Interviewer: The target is arsenate reductase: MTDFPVTIFHNPKCGTSRNTLAIIEAAGYAPTVVEYLKTGWTLEQLKDLAARTGVGARGLLRVKGTPAEELGLTDPAIADDAILAAMVEHPILVERPIVVTPKGAVLARPKERVLDVLDRQPPADAS

The starting binder is a nanobody: DVQLVESGGGLVQAGGSLRVSCAASGRTSSIADMGWFRQAPGKEREFVAAILWYTIITYYADSVKGRFTISRDSAKNTVYLQMNSLKPEDTAVYYCAAIGYGIGRNVGASESYDYWGQGTQVTVSS

Co-folded model of the target and the binder:
Amino acid sequence: MTDFPVTIFHNPKCGTSRNTLAIIEAAGYAPTVVEYLKTGWTLEQLKDLAARTGVGARGLLRVKGTPAEELGLTDPAIADDAILAAMVEHPILVERPIVVTPKGAVLARPKERVLDVLDRQPPADAS
Amino acid sequence: DVQLVESGGGLVQAGGSLRVSCAASGRTSSIADMGWFRQAPGKEREFVAAILWYTIITYYADSVKGRFTISRDSAKNTVYLQMNSLKPEDTAVYYCAAIGYGIGRNVGASESYDYWGQGTQVTVSS
């Protein structure tokens, strides 16, 4: 039986991130959990995830609860490369969770978006 | 516009090790992921391993987990497959393959791969 590795870039203090992890586990996976606030990001990794999720650098930008406005990152004229560089310096600037599987990558906001990259579903009826 | 060239195949005894390489050239900036497939005589081509180039997430077929390791050298646009504890069942032509960026791609599925090498023969004698 071929494994289907699931990786989640996770923030345990975020409700959406916890709920997405719960969906993954309910579907029967044992995901690799990356606490990105501890491990950080590389610029190349962020460029790849921006492209692979399809949301771009600005789509990955977390504003609420971060220094994004203080750093000028919400200005629509600022370049994508500047946003990505700021994310390397300040990992909290990246939205969460990001889920990567053999089928692709998704920014799971809302959490149900994770189902697009899984090959199994959680039970529809929990009773 | 992307060319893949495998090397490093050969004859090795069971229990031995071998490393195969795949060098990419051309428009390599369009490559998102690289992988290895293999095909034994009279059998269908099967997935062996893949690596997501920038996140360094790796995937393996169950039959090779713990014995094979895929890795990359980004400076040379090269992926390697280190094959340890080789068995006669590992005898096959090993093909390097690559996927460009796109939505709905599956690194374990051969139909997702846009570019293929010519293959390198690996023969494991008992």

Where on the target are we looking?

Designer: At a site combining a helical stretch from Glu44 to Thr53, strand residues Thr7, Val100, Thr101 and Gly104, and loop residues including Asp3, Pro5 and Pro102. Numbering runs sequentially along each chain, with no antibody scheme. All structures and effects here are model predictions, untested by experiment. The starting nanobody is our first template, and it has no reliably predicted binding position.

Interviewer: What does p.Leu52Gln do in the binder's CDR2?

Designer: Predicted binding is reduced. A hydrophobic side chain becomes a polar amide, but neither version docks convincingly, so there are no contacts to explain the result. Leucine stays.

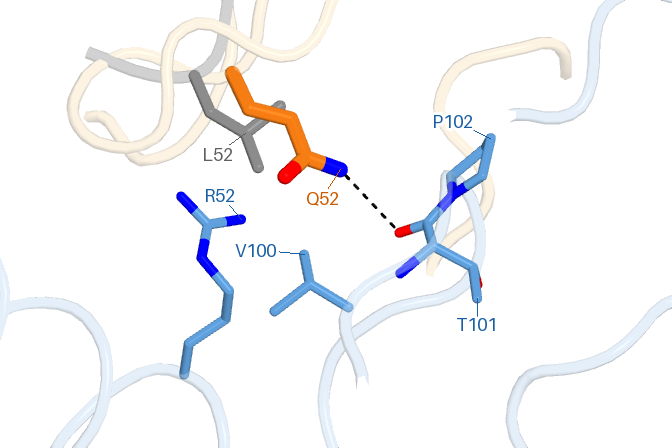
Binder substitution p.Leu52Gln beside target Arg52, Val100, Thr101 and Pro102, with the old side chain gray, the new one orange and target residues blue. Dashes in these pictures mark polar contacts in a single prediction; only those that persist from model to model count as bonds in the text.

Interviewer: And p.Ile57Asn, in the same loop?

Designer: It underperforms in silico. Asparagine offers hydrogen bonds in place of isoleucine's nonpolar bulk, yet the binder still finds no settled position.

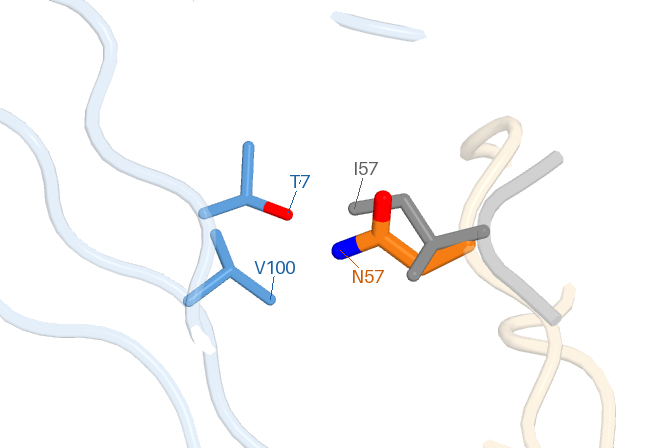
Binder substitution p.Ile57Asn with target Thr7 and Val100.

Interviewer: How about p.Asp33Leu in CDR1?

Designer: The predicted effect is negative. The binder loses a negative charge, though with the placement uncertain before and after, I cannot point to a broken interaction.

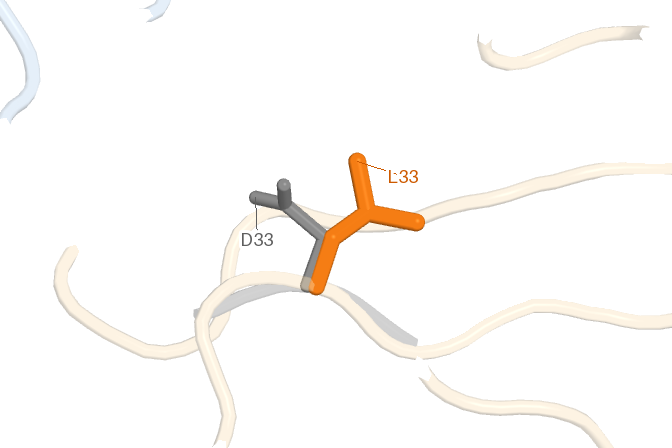
Binder substitution p.Asp33Leu, with the old binder overlaid on the new pose and no target residue near enough to draw.

Interviewer: What happens with p.Arg105Asp in CDR3?

Designer: That variant is expected to be a weaker binder. Reversing the charge yields no dependable complex, and the cause of the decline is unclear.

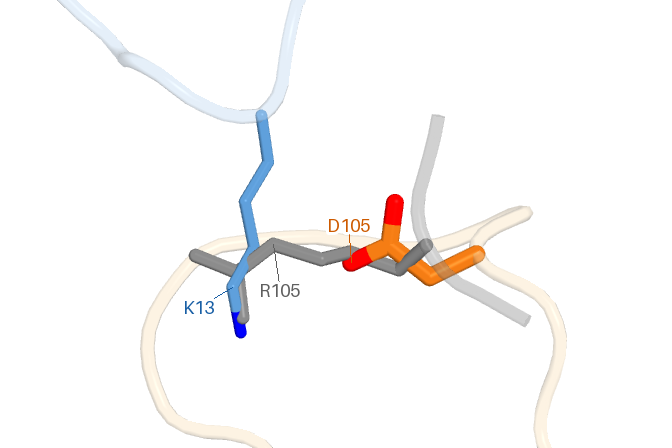
Binder substitution p.Arg105Asp with target Lys13, the old binder overlaid on the new pose.

Interviewer: Back in CDR2, what about p.Leu52Ile?

Designer: It is predicted to be deleterious. Isoleucine is similarly hydrophobic but branches closer to the backbone. Both complexes are too uncertain to show whether that matters.

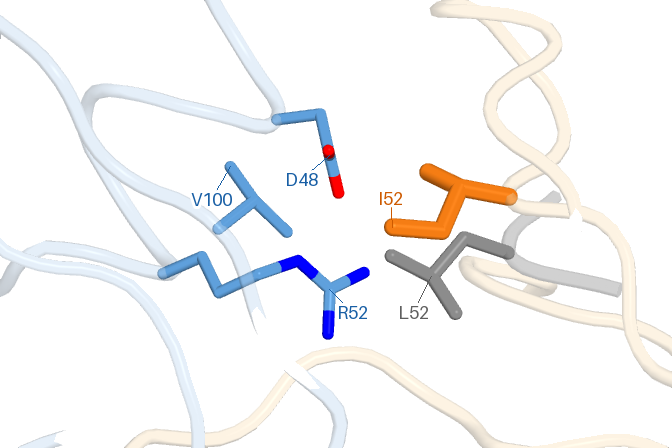
Binder substitution p.Leu52Ile with target Asp48, Arg52 and Val100.

Interviewer: How does p.Ala32Gly fare in CDR1?

Designer: It underperforms the template in silico. Removing the methyl group generally makes a backbone more flexible, but no trustworthy interface emerges to test that explanation.

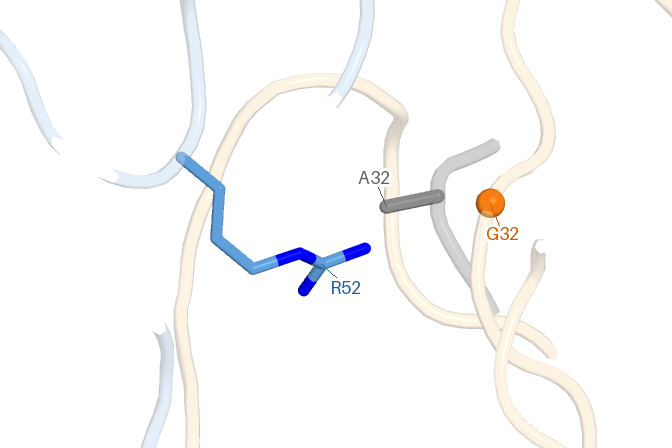
Binder substitution p.Ala32Gly with target Arg52.

Interviewer: And p.Ile57Ser?

Designer: Predicted binding is reduced, and the docking remains unresolved. Like asparagine, serine makes this position smaller and more polar, which tentatively suggests a preference for nonpolar bulk. The starting sequence remains the template.

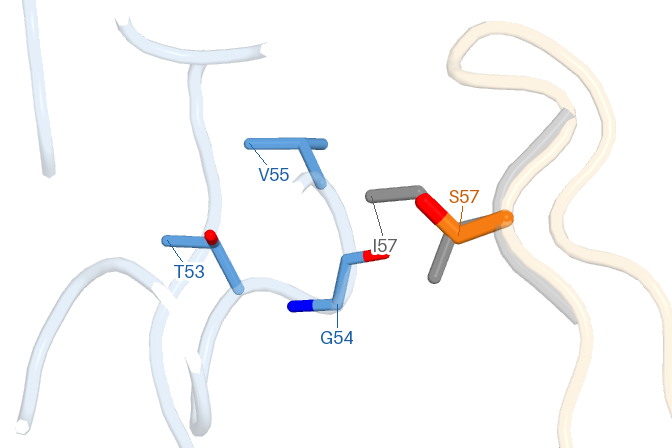
Binder substitution p.Ile57Ser with target Thr53, Gly54 and Val55, the old binder overlaid on the new pose.

Interviewer: What does p.Tyr54Ala do in CDR2?

Designer: Predicted binding is improved. The tyrosine version has no reliable position, whereas this binder settles with Ala54 against target Glu44 and Asp48. My inference is that the aromatic ring is too large for such a close approach to the helix, while a methyl group fits. This variant becomes the template.

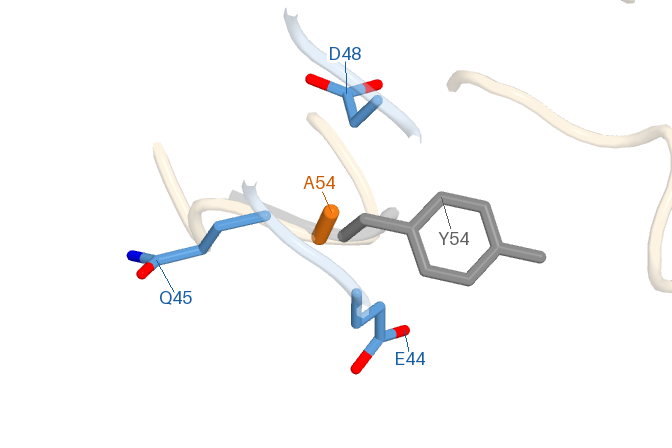
Binder substitution p.Tyr54Ala with target Glu44, Gln45 and Asp48.

Interviewer: What does p.Leu52Ile do on this template?

Designer: The predicted effect is strongly negative. Binder Leu52 rests against target Arg52, whose long side chain offers a hydrocarbon surface as well as a charge. With isoleucine, the complex is no longer well defined. Leucine's shape probably matters, since even its isomer falls short on both templates.

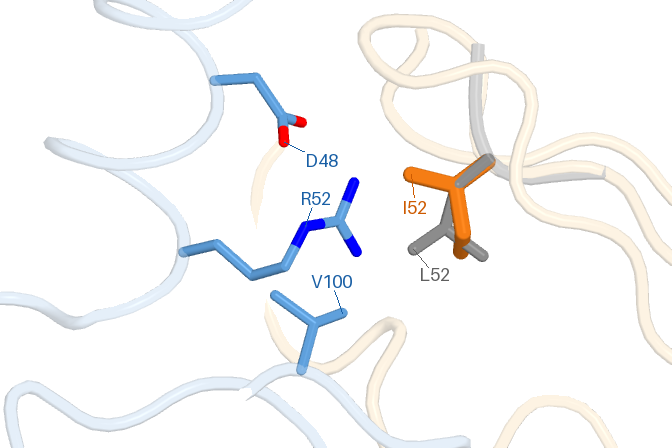
Binder substitution p.Leu52Ile with target Asp48, Arg52 and Val100, the variant overlaid on the earlier design's pose.

Interviewer: And p.Ile57Leu?

Designer: It is expected to be a much weaker binder. Binder Ile57 lies against Thr7 and Val100 on the target's strands, and with leucine the model cannot place the nanobody confidently. Together with the asparagine and serine rounds, this suggests the position needs isoleucine's particular branching as well as its hydrophobicity.

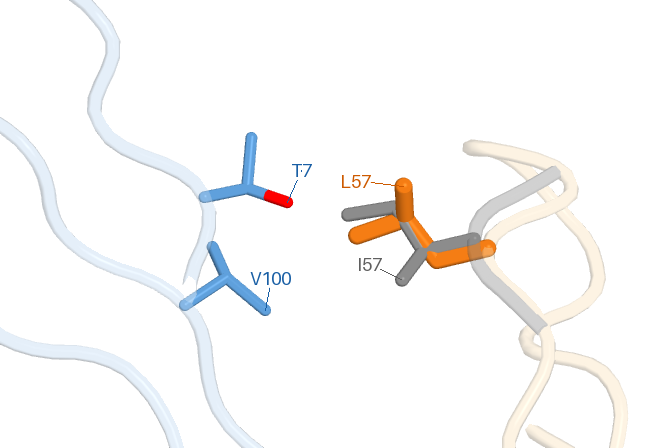
Binder substitution p.Ile57Leu with target Thr7 and Val100.

Interviewer: What comes of p.Asp33Tyr?

Designer: Predicted binding is sharply reduced. Binder Asp33 forms a salt bridge with target Arg52. Tyrosine is bulky and neutral, and the defined binding position disappears with the substitution. The charge pairing is the likely requirement, consistent with leucine also faring worse here.

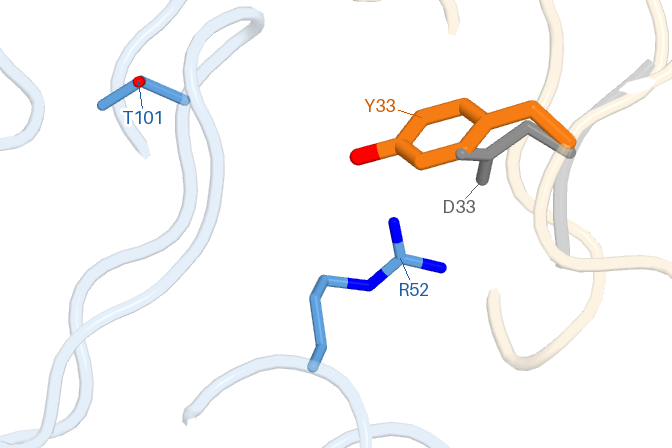
Binder substitution p.Asp33Tyr with target Arg52 and Thr101, the variant overlaid on the earlier design's pose.

Interviewer: What about p.Asn106Gly in CDR3?

Designer: It is predicted to be highly deleterious. Binder Asn106 only grazes target Pro102 and Lys103, yet the glycine variant has no dependable placement. Such light contact does not explain so large an effect. Glycine may loosen the loop, but that is conjecture.

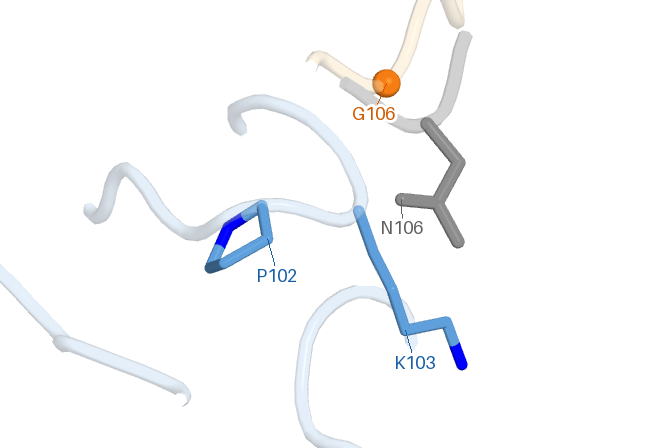
Binder substitution p.Asn106Gly with target Pro102 and Lys103.

Interviewer: How does p.Tyr59Pro do in CDR2?

Designer: It underperforms by a wide margin in silico. Binder Tyr59 sits against target Pro5, Thr101 and Pro102 and hydrogen bonds to the Thr101 backbone. With proline, no convincing complex remains. Aromatic rings pack well on prolines, so losing the ring probably hurts, though proline could also distort the binder's backbone. The Ala54 design is still the template.

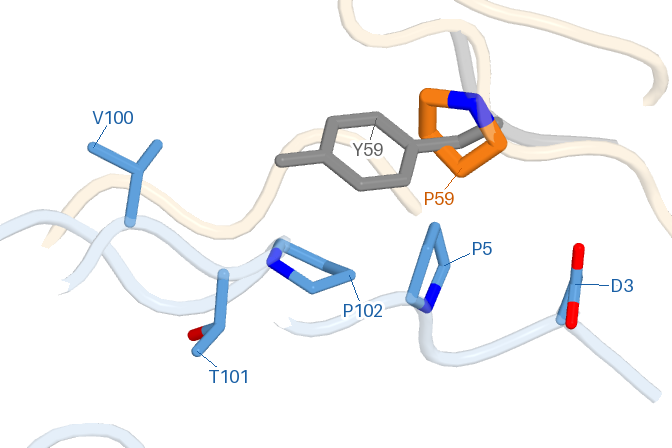
Binder substitution p.Tyr59Pro with target Asp3, Pro5, Val100, Thr101 and Pro102, the variant overlaid on the earlier design's pose.

Interviewer: And p.Thr55Leu, also in CDR2?

Designer: That is expected to be a much stronger binder. Binder Thr55 only brushes target Phe9, Gln45 and Asp48, while leucine nestles against Gln45, Asp48, Leu49 and Val100. The longer, nonpolar side chain appears to fill a space between helix and strand, reaching hydrophobic surface that threonine misses. The new template carries both Ala54 and Leu55.

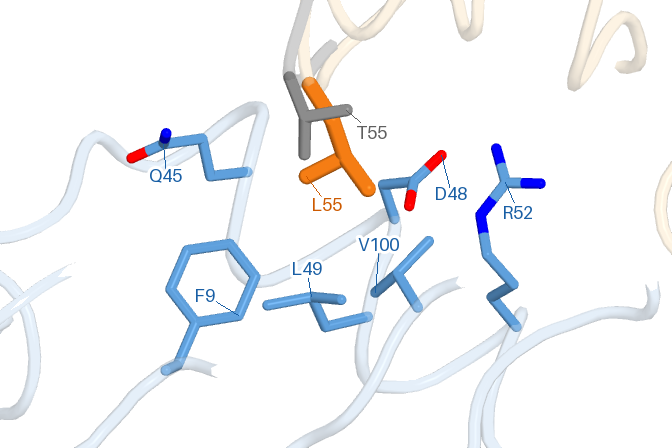
Binder substitution p.Thr55Leu with target Phe9, Gln45, Asp48, Leu49, Arg52 and Val100.

Interviewer: What is the effect of p.Gly108Tyr in CDR3?

Designer: It outperforms the template in silico. Binder Gly108 makes no persistent contact, whereas tyrosine lies against target Pro102 and hydrogen bonds to the backbone of target Asp3. Meanwhile, binder Tyr60 loses its backbone hydrogen bond to that same Asp3. The new interactions seem to outweigh the loss, and Tyr108 joins the template.

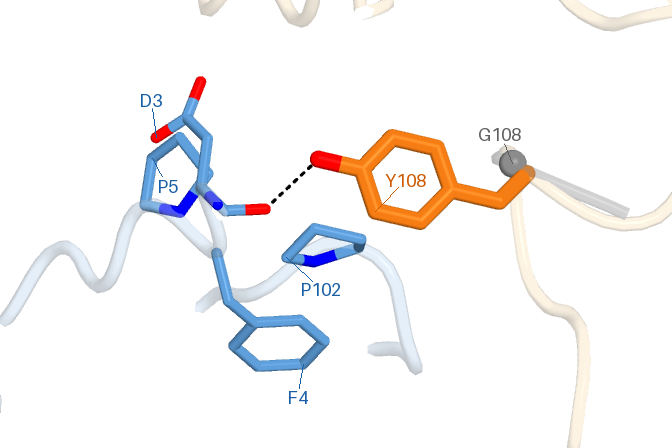
Binder substitution p.Gly108Tyr with target Asp3, Phe4, Pro5 and Pro102.

Interviewer: What happens with p.Leu55Trp?

Designer: The predicted effect is large and negative. Tryptophan keeps leucine's contact with target Gln45 and Leu49, reaches Phe9 and Trp41, and hydrogen bonds to Asp48, but gives up Val100. The rest of the interface shifts too. Binder Ile103 and Gly104 gain backbone hydrogen bonds to target Ala51 and Arg52, respectively, and Ile103 meets target Gly54. However, binder Ala32 loses its hydrogen bond to target Arg52, binder Ile57 leaves target Val100, and binder Tyr101 loses its hydrogen bond to target Asp48. I infer that the ring is too big and displaces better interactions, so leucine stays.

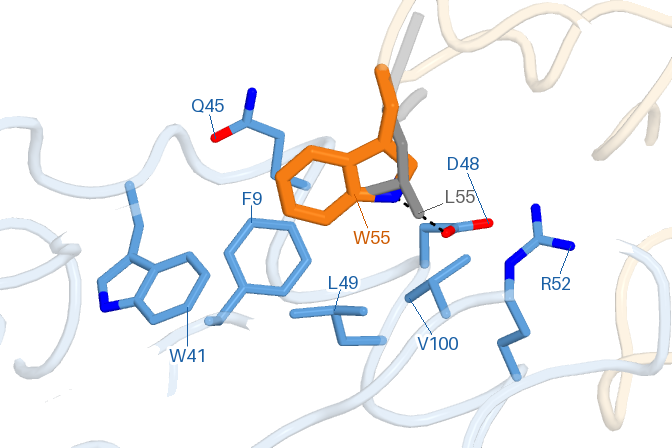
Binder substitution p.Leu55Trp with target Phe9, Trp41, Gln45, Asp48, Leu49, Arg52 and Val100.

Interviewer: Which design comes out best overall?

Designer: The one carrying p.Tyr54Ala + p.Thr55Leu + p.Gly108Tyr. Its predicted binding is greatly improved over the start, and its interface is modelled with confidence. Its sequence is: DVQLVESGGGLVQAGGSLRVSCAASGRTSSIADMGWFRQAPGKEREFVAAILWALIITYYADSVKGRFTISRDSAKNTVYLQMNSLKPEDTAVYYCAAIGYGIGRNVYASESYDYWGQGTQVTVSS

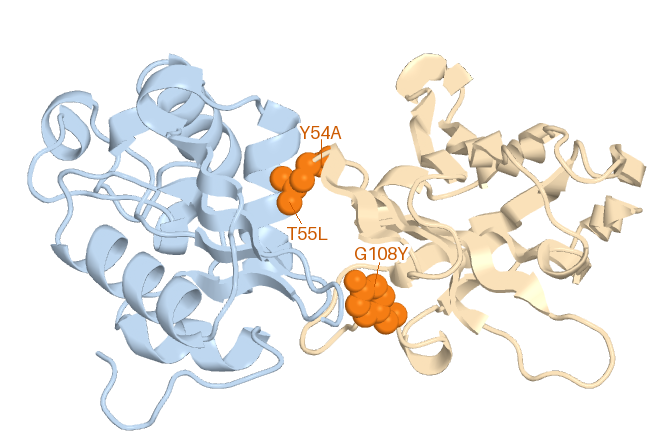
The whole final complex, with the target pale blue, the binder pale orange and side chains that differ from the start as orange spheres.

Interviewer: So what does this target want from a binder?

Designer: The predictions favor a closely fitted CDR2: a small alanine at binder position 54 against the target helix, a mid-sized hydrophobic leucine at 55 reaching target Leu49 and Val100, and isoleucine at 57 over the strands. Around target Arg52, they favor binder Asp33 for the salt bridge and Leu52 for packing, with the backbone of Ala32 adding a hydrogen bond. Near the target's prolines, they favor tyrosines at binder positions 59 and 108.

Other modelled contacts have not been probed by substitution. Binder Tyr101 engages target Asp48 and Ala51, and binder Val107 pairs its backbone with target Pro102. In the framework, Arg72 and Lys65 form salt bridges with target Glu44 and Asp3, respectively, while binder Asp62 sits near the like charge of Asp3.

In the binder, the predictions argue against tyrosine at 54, tryptophan at 55, a neutral residue at 33, proline at 59 and glycine at 32 or 106. They also disfavor polar replacements at 52 and 57, and even swaps between leucine and isoleucine there. This surface appears to reward hydrophobic side chains only when their size and shape fit.